Q: What surface does this binder cover on its target, a MOSC domain-containing protein? The binder is a 64-residue minibinder.

Target: MSMNTGSIVGLFATTVGGVPKPRVESIEVTTLGIRNEIIRDKKHHGGEQKAVCLLADSIIEELQSSGHPIAGGSTGENILLNVSPHLLEQGVQLEFSTVVLEITMPAPPCKTISESFIDGEFNLLSHKKYPGQTRWYARVLTEGTIHQNETVSINSIA

Starting binder: GLTPVEYGTFADQLLMDFRRENQEIIKTPRGKEANKRFFAVYKEAKDSGASPEELIAIVAEAAQ

In silico complex, binder last:
């Protein structure tokens, strides 16, 4: 079985808060989150378990094909990945050139991303309602800067 | 001029704004069919390595 690899479709971060997040060429990743990014929802975001938000690009593409007003960064994710969505699950590690992330939990959607969906149906990204059609939070095992042109290796411990 | 990532952000925003403003039309049978054809063109261009500027043009054409 060969190692699973992927690419970065987009990197997103905002110094002013909110969604959609603009595209950036690089993100500086710390154990507490993306440096200089504004924490908007301290109740549901923050701390080492939710430092970075990930999404598989095919999920955005499927929703776009259905007409949803969704694009990269519009759901608050920091890293949009060209990887099979089934490879993203709790405990999986993502190795970039310098940075290493470990997925901790699904990122529950809330009304702040409702403008990305027809009729505001943000629960289309709910892991509980649609298993695997979700964003993922990750903690940071190795800090550093991720650049747009990097590849990523996806490793499962088990 | 804008950098490639800034053009990419603009293309994303243009697509989102167009769909959000036309949500009721997109939900109709004719709108769904039109969206399917538009997205096929957009995705083909994106998958073929189209620049952000080219993607902006595709979205702008669809918005007319």
């Amino acid at each position: 079985m060969s190692m699973n690899t992927g690419s970065i479709v987009g990197l997103f971060a905002t110094t002013v808060g909110g969604v959609p997040k603009p595209r950036v060429e690089s993100i500086e990743v710390t154990t507490l989150g993306i440096r200089n990014e504004i924490i908007r929802d301290k109740k549901h975001h923050g701390g080492e378990q939710k430092a970075v938000c990930l999404l598989a690009d095919s999920i955005i593409e499927e929703l776009q094909s259905s007409g949803h007003p969704i694009a990269g960064g519009s759901t608050g994710e920091n890293i949009l990945l060209n990887v099979s969505p089934h490879l993203l699950e709790q405990g999986v590690q993502l190795e970039f050139s310098t940075v290493v992330l470990e997925i901790t939990m699904p990122a529950p959607p809330c009304k702040t991303i409702s403008e990305s969906f027809i009729d505001g149906e943000f629960n289309l990204l709910s892991h509980k309602k649609y298993p695997g059609q979700t964003r993922w939070y990750a903690r940071v095992l190795t800090e550093g800067t991720i650049h747009q042109n990097e590849t990523v290796s996806i490793n499962s411990i088990a | 001029g804008l950098t490639p990532v800034e053009y990419g952000t603009f293309a994303d925003q243009l697509l989102m704004d167009f769909r959000r403003e036309n949500q009721e039309i997109i939900k109709t049978p004719r709108g769904k069919e039109a969206n399917k054809r538009f997205f096929a063109v957009y995705k083909e261009a994106k998958d073929s390595g189209a620049s952000p500027e080219e993607l902006i043009a595709i979205v702008a054409e669809a918005a007319q």

A: It covers a short helical stretch, including target Glu61, Gln64 and Ser65, and loops around target Arg23, Pro69 and Ile118. The binder's first helix runs across the loops, while its second meets the target helix. Every structure and outcome here is a computed prediction, not a laboratory measurement.

Q: Would aspartate in place of Thr9, with isoleucine in place of Gln23, strengthen the binder's grip?

A: In the first helix, Thr9 touches target Pro22 and Gln23 touches target Ile118; they hydrogen-bond to the target backbone at Arg23 and Asp119, respectively. Predicted binding stays roughly where it was, so neither edit is kept. The pose shifts: Asp9 grazes target Arg23, and Ile23 meets target Pro69 and Ile118. Binder Asp12 loses its salt bridge to target Arg23, while binder Arg20 gains one to target Glu115, perhaps compensating.

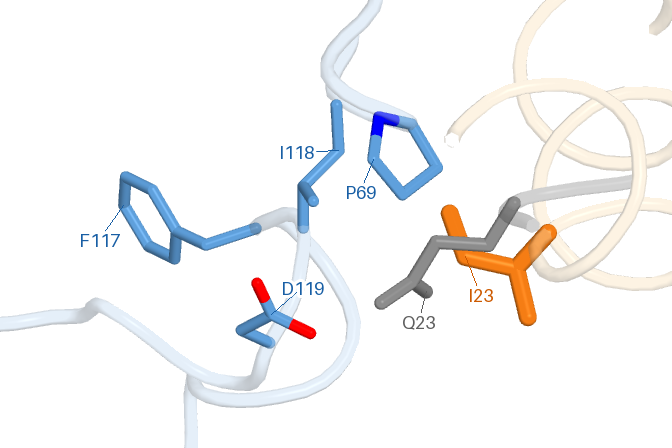
Isoleucine (orange) in place of Gln23 (gray), with target Pro69, Ile118 and Asp119 (blue). Each close-up shows one of several predicted models, with close polar atoms joined by dashes; the discussion ignores those that don't recur across predictions.

Q: Would skipping tryptophan in place of Thr9, beside target Pro22 and Arg23, mean missing a better binder?

A: No, predicted binding declines. The ring lies against target Phe12 and Arg23, and binder Asp12 loses its salt bridge. The aspartate variant loses that too without harm, so bulk may be the problem.

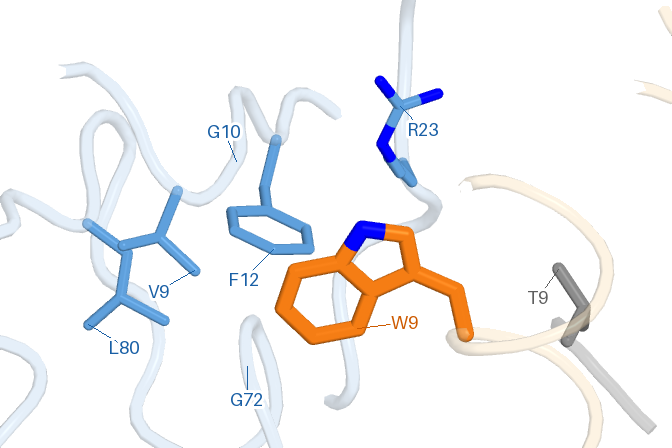
Tryptophan in place of Thr9 near target Phe12 and Arg23, with the old binder laid onto the new pose.

Q: With tyrosine in place of that same Thr9, would the binder lose grip?

A: Yes, its modelled grip loosens. Tyrosine also reaches target Phe12 and Arg23, and the Asp12 bridge disappears again. Large rings probably disturb the fit here.

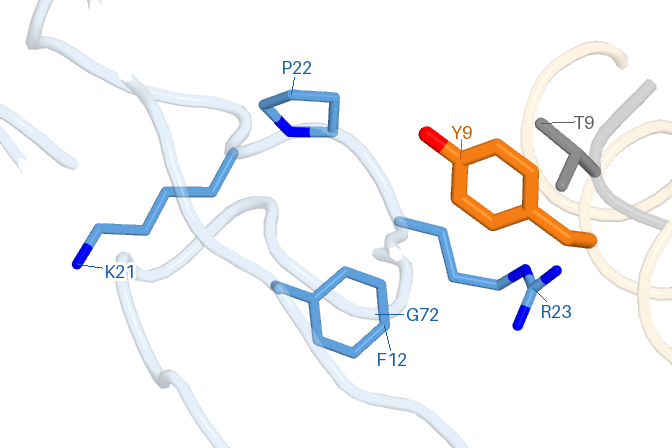
Tyrosine in place of Thr9 near target Phe12 and Arg23, with the old binder laid onto the new pose.

Q: Binder Arg20 rests against target Pro69 and Glu115. With tyrosine in its place, which way would binding move?

A: Sharply downward, the prediction says. No reliable pose emerges, so contacts cannot explain the loss.

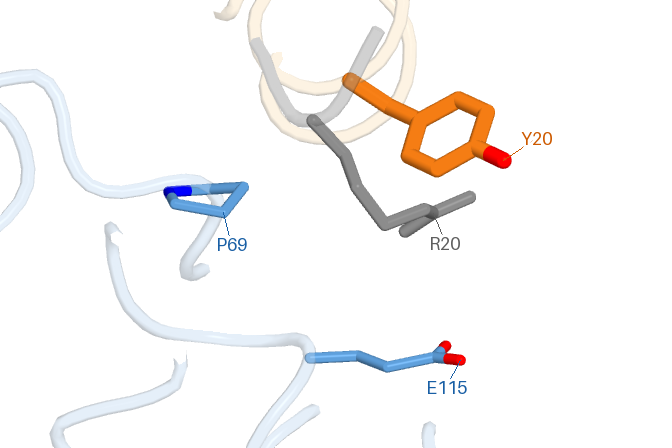
Tyrosine in place of Arg20, laid onto the earlier pose near target Pro69 and Glu115.

Q: Could glutamate in place of Gly8, which only brushes target Arg23, weaken the interaction?

A: Unlikely; predicted binding is far stronger, making this the best design so far. Glu8 settles against target Arg23, and binder Leu15 gains contact with target Gln64, although binder Thr9 loses its contacts. A side chain here plausibly adds packing and steadies the first helix, which glycine leaves flexible.

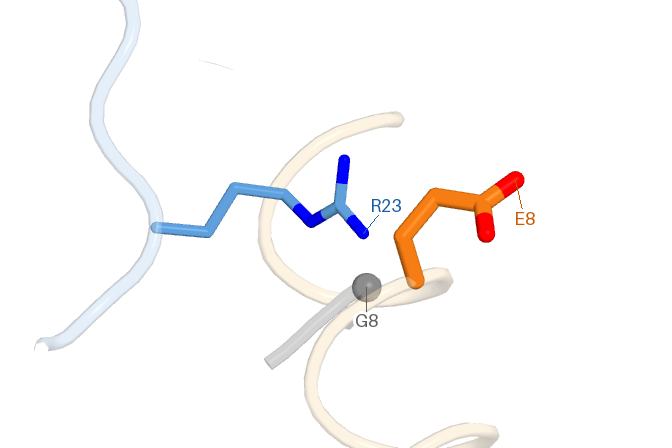
Glutamate in place of Gly8, with target Arg23.

Q: With Glu8 carried forward, how does binding shift with phenylalanine in place of Gln23 and histidine in place of Asn35?

A: Gln23 contacts target Ile118 and Asp119, while Asn35, in the second helix, hydrogen-bonds to the backbone of target Ser65. Predicted binding shifts far downward. Phe23 meets target Pro69 and Ile118, and His35 meets target Gly67. Both lose their backbone bonds, and binder Met16 leaves target Pro69 and Ile70. Those losses may matter, but neither edit can be blamed alone.

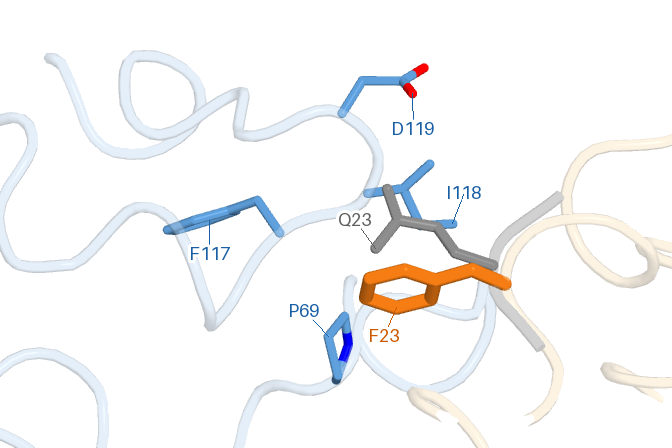
Phenylalanine in place of Gln23, with target Pro69, Ile118 and Asp119.

Q: Would arginine in place of Pro4, which has no lasting target contact, strengthen the grip?

A: No, the computed grip is much weaker. Arg4 just grazes target Gln148, which explains little. Proline may help start the first helix.

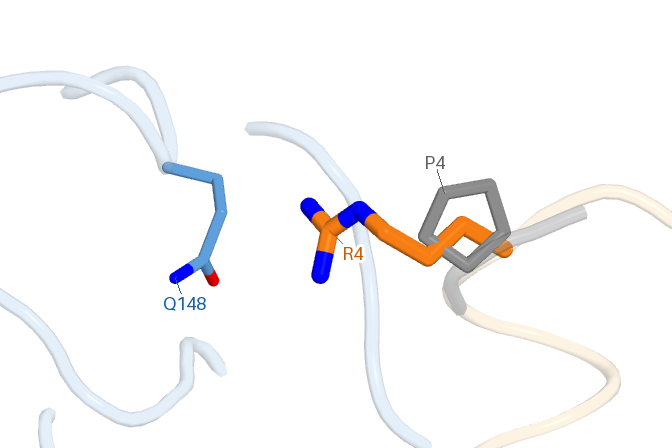
Arginine in place of Pro4, with target Gln148.

Q: Would I miss a better binder by passing over arginine in place of Gln23, beside target Ile118 and Asp119?

A: No, it is predicted to bind about the same, so glutamine stays. The arginine bonds to the target backbone at Ile118 instead of Asp119, apparently an even trade.

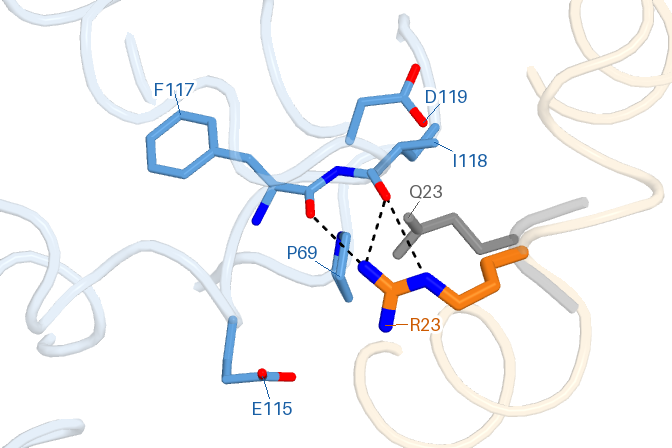
Arginine in place of Gln23, with target Glu115, Ile118 and Asp119.

Q: The binder's own Glu61, in its third helix, has no steady target contact. Would alanine in its place loosen the grip?

A: No, the expected grip is about the same, and the edit is not kept. Alanine makes no steady contact either, which probably explains it.

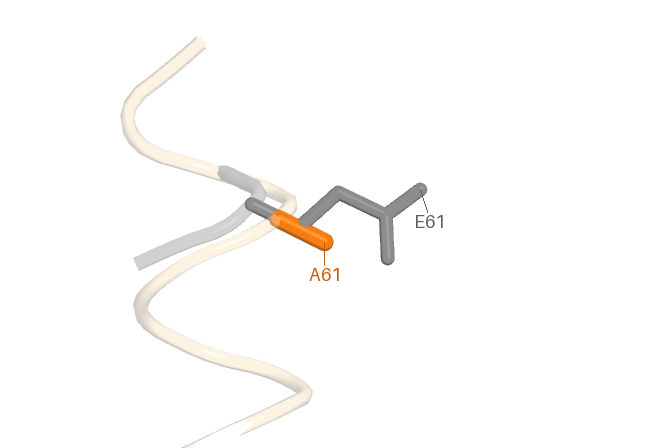
Alanine in place of binder Glu61, with no target residue close enough to draw.

Q: Suppose the best design so far acquires proline in place of Val5, which touches target Arg23 and Glu25. Where does binding go?

A: Steeply downward, in the prediction. Proline touches the same two residues, but it lacks a backbone amide hydrogen and, directly after binder Pro4, may distort the start of the helix.

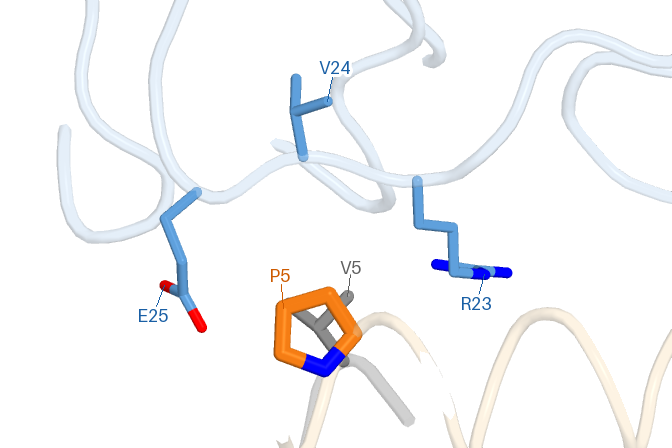
Proline in place of Val5, with target Arg23, Val24 and Glu25.

Q: Could glutamate in place of Asp12, with tyrosine in place of Lys36, weaken the interaction?

A: Asp12 forms a salt bridge with target Arg23 and touches target Ala71; Lys36 skims target Ser65. Yes, the pair is predicted to weaken it greatly. Glu12 keeps the bridge but loses Ala71, and Tyr36 finds no steady partner. The longer acid may fit poorly, though this variant cannot separate the edits.

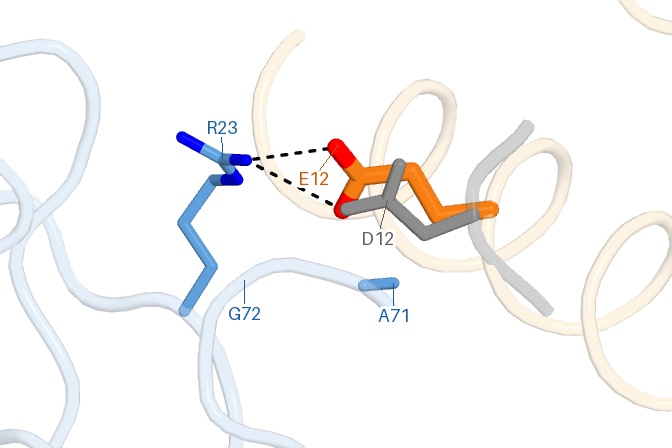
Glutamate in place of Asp12, with target Arg23, Ala71 and Gly72.

Q: How does binding shift, if at all, with arginine in place of Glu8, which lies against target Arg23?

A: Predicted binding hardly shifts, and Glu8 stays. Arginine leans on the same target residue despite their like charges, suggesting that packing or helix stability counts for more than charge here.

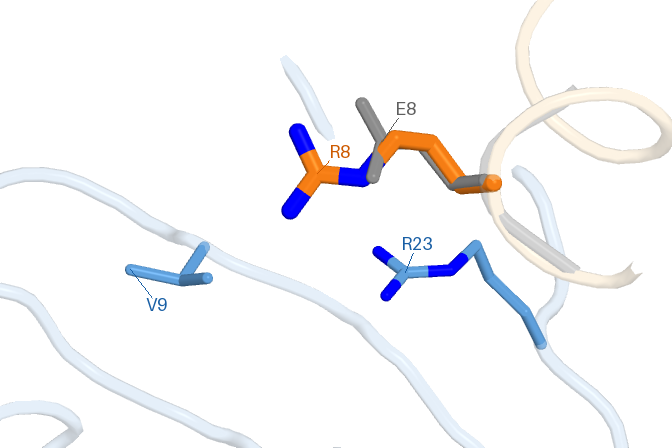
Arginine in place of Glu8, with target Val9 and Arg23.

Q: Would isoleucine in place of Asn35 and lysine in place of Phe39 strengthen the grip?

A: Asn35 bonds to the backbone of target Ser65, and Phe39 covers target Gln64 and Ser65. No, the modelled grip weakens. Ile35 has no stable contact, and Lys39 scarcely reaches Gln64. Together they probably loosen the second helix's hold.

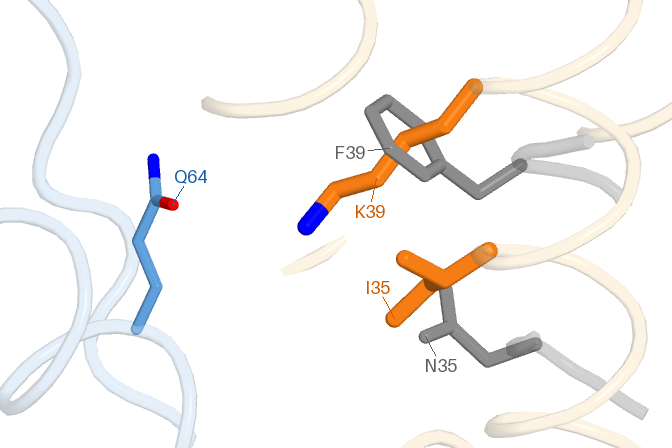
Isoleucine in place of Asn35 and lysine in place of Phe39 near target Gln64, with the old binder laid onto the new pose.

Q: Binder Leu15 touches target Gln64. Would overlooking tyrosine in its place cost me a better binder?

A: No, computed binding is similar, so leucine remains. Tyr15 hydrogen-bonds to the backbone of target Gln64 and His68, while binder Arg19 loses those very bonds. One donor seems simply to replace another.

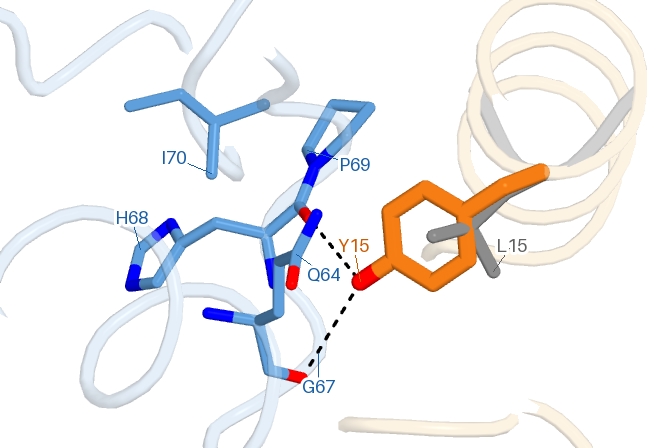
Tyrosine in place of Leu15, with target Gln64, His68 and Pro69.

Q: Would the binder lose grip with alanine in place of Met16, which spans target Pro69, Ile70 and Ala71?

A: Yes, the predicted grip loosens. Alanine reaches only Pro69 and is probably too short to cover this nonpolar stretch of loop.

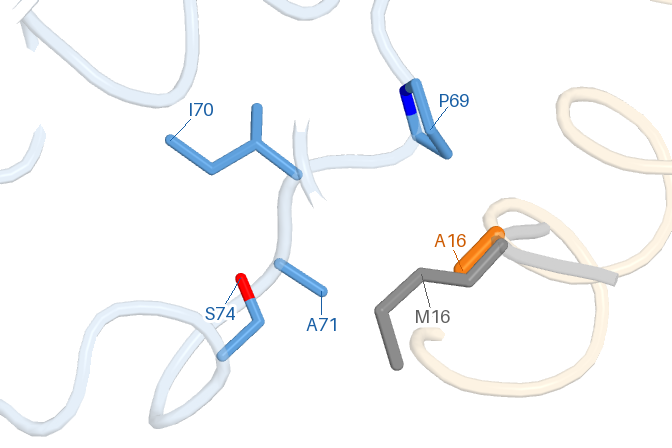
Alanine in place of Met16, with target Pro69, Ile70 and Ala71.

Q: Which direction would binding move with leucine in place of Arg19 and arginine in place of Lys46?

A: Arg19 bonds to the backbone of target Gln64 and His68 and lies along target Gly67 to Pro69; Lys46 has no steady contact in this design. Predicted binding moves upward, making this the best design so far. Leu19 nestles against all four of those residues, while Arg46 sits near the like charge of target Arg23. Binder Gln23 and Asn35 gain bonds to the target backbone at Gly67 and Gln64, respectively. Snugger packing is a plausible reason, but the credit belongs to the pair.

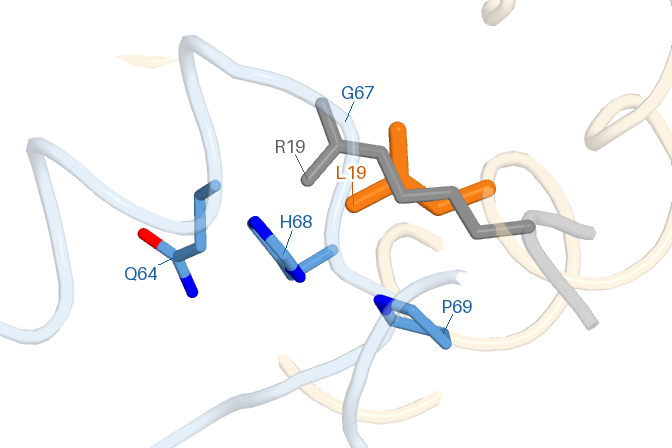
Leucine in place of Arg19, with target Gln64, Gly67, His68 and Pro69.

Q: With both carried forward, could glutamate in place of Asp12 alone, beside target Arg23 and Ala71, weaken the interaction?

A: Yes, it is expected to weaken it greatly. Glu12 keeps both the salt bridge and the Ala71 contact, but binder Leu15, Lys27 and Phe39 lose packing elsewhere. Its extra length may nudge the binder out of alignment.

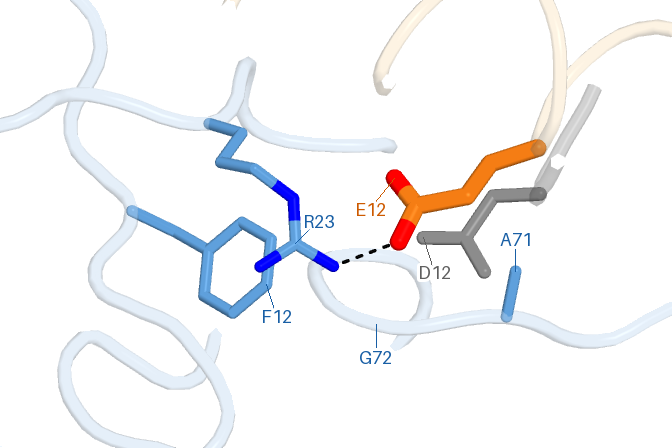
Glutamate in place of Asp12, with target Phe12, Arg23 and Ala71.

Q: Which design is best overall?

A: The one with glutamate in place of Gly8, leucine in place of Arg19 and arginine in place of Lys46. Its interface is confidently modelled, and it is predicted to bind far better than the start.

Final binder: GLTPVEYETFADQLLMDFLRENQEIIKTPRGKEANKRFFAVYKEARDSGASPEELIAIVAEAAQ

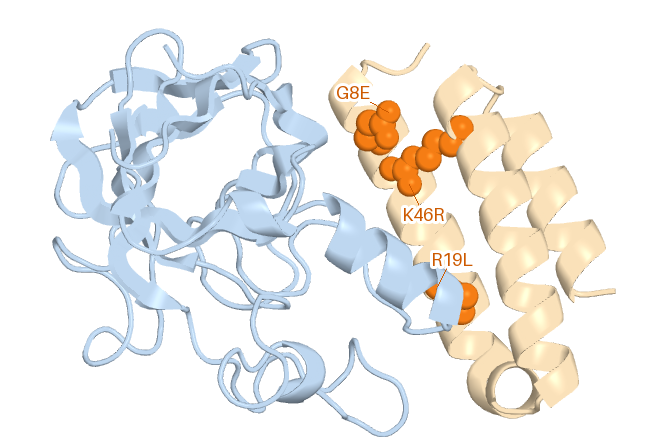
The final complex, with the target pale blue, the binder pale orange and the changed side chains as orange spheres.

Q: So what does this target want from a binder?

A: Around target Arg23, the predictions favor binder Val5, the short acid Asp12, and a long side chain of either charge at position 8. Along target Gln64 to Ala71, they favor nonpolar Met16 and Leu19, the latter tested only alongside Arg46. On the second helix, they favor keeping Asn35 for backbone hydrogen bonds and aromatic Phe39 for packing, though neither is tested alone. Binder Lys27 and Lys43, never edited, form salt bridges with target Asp119 and Glu61.

The predictions also favor keeping binder Pro4 and Arg20, and avoiding proline at position 5, large rings at 9, a longer acid at 12 and a small side chain at 16.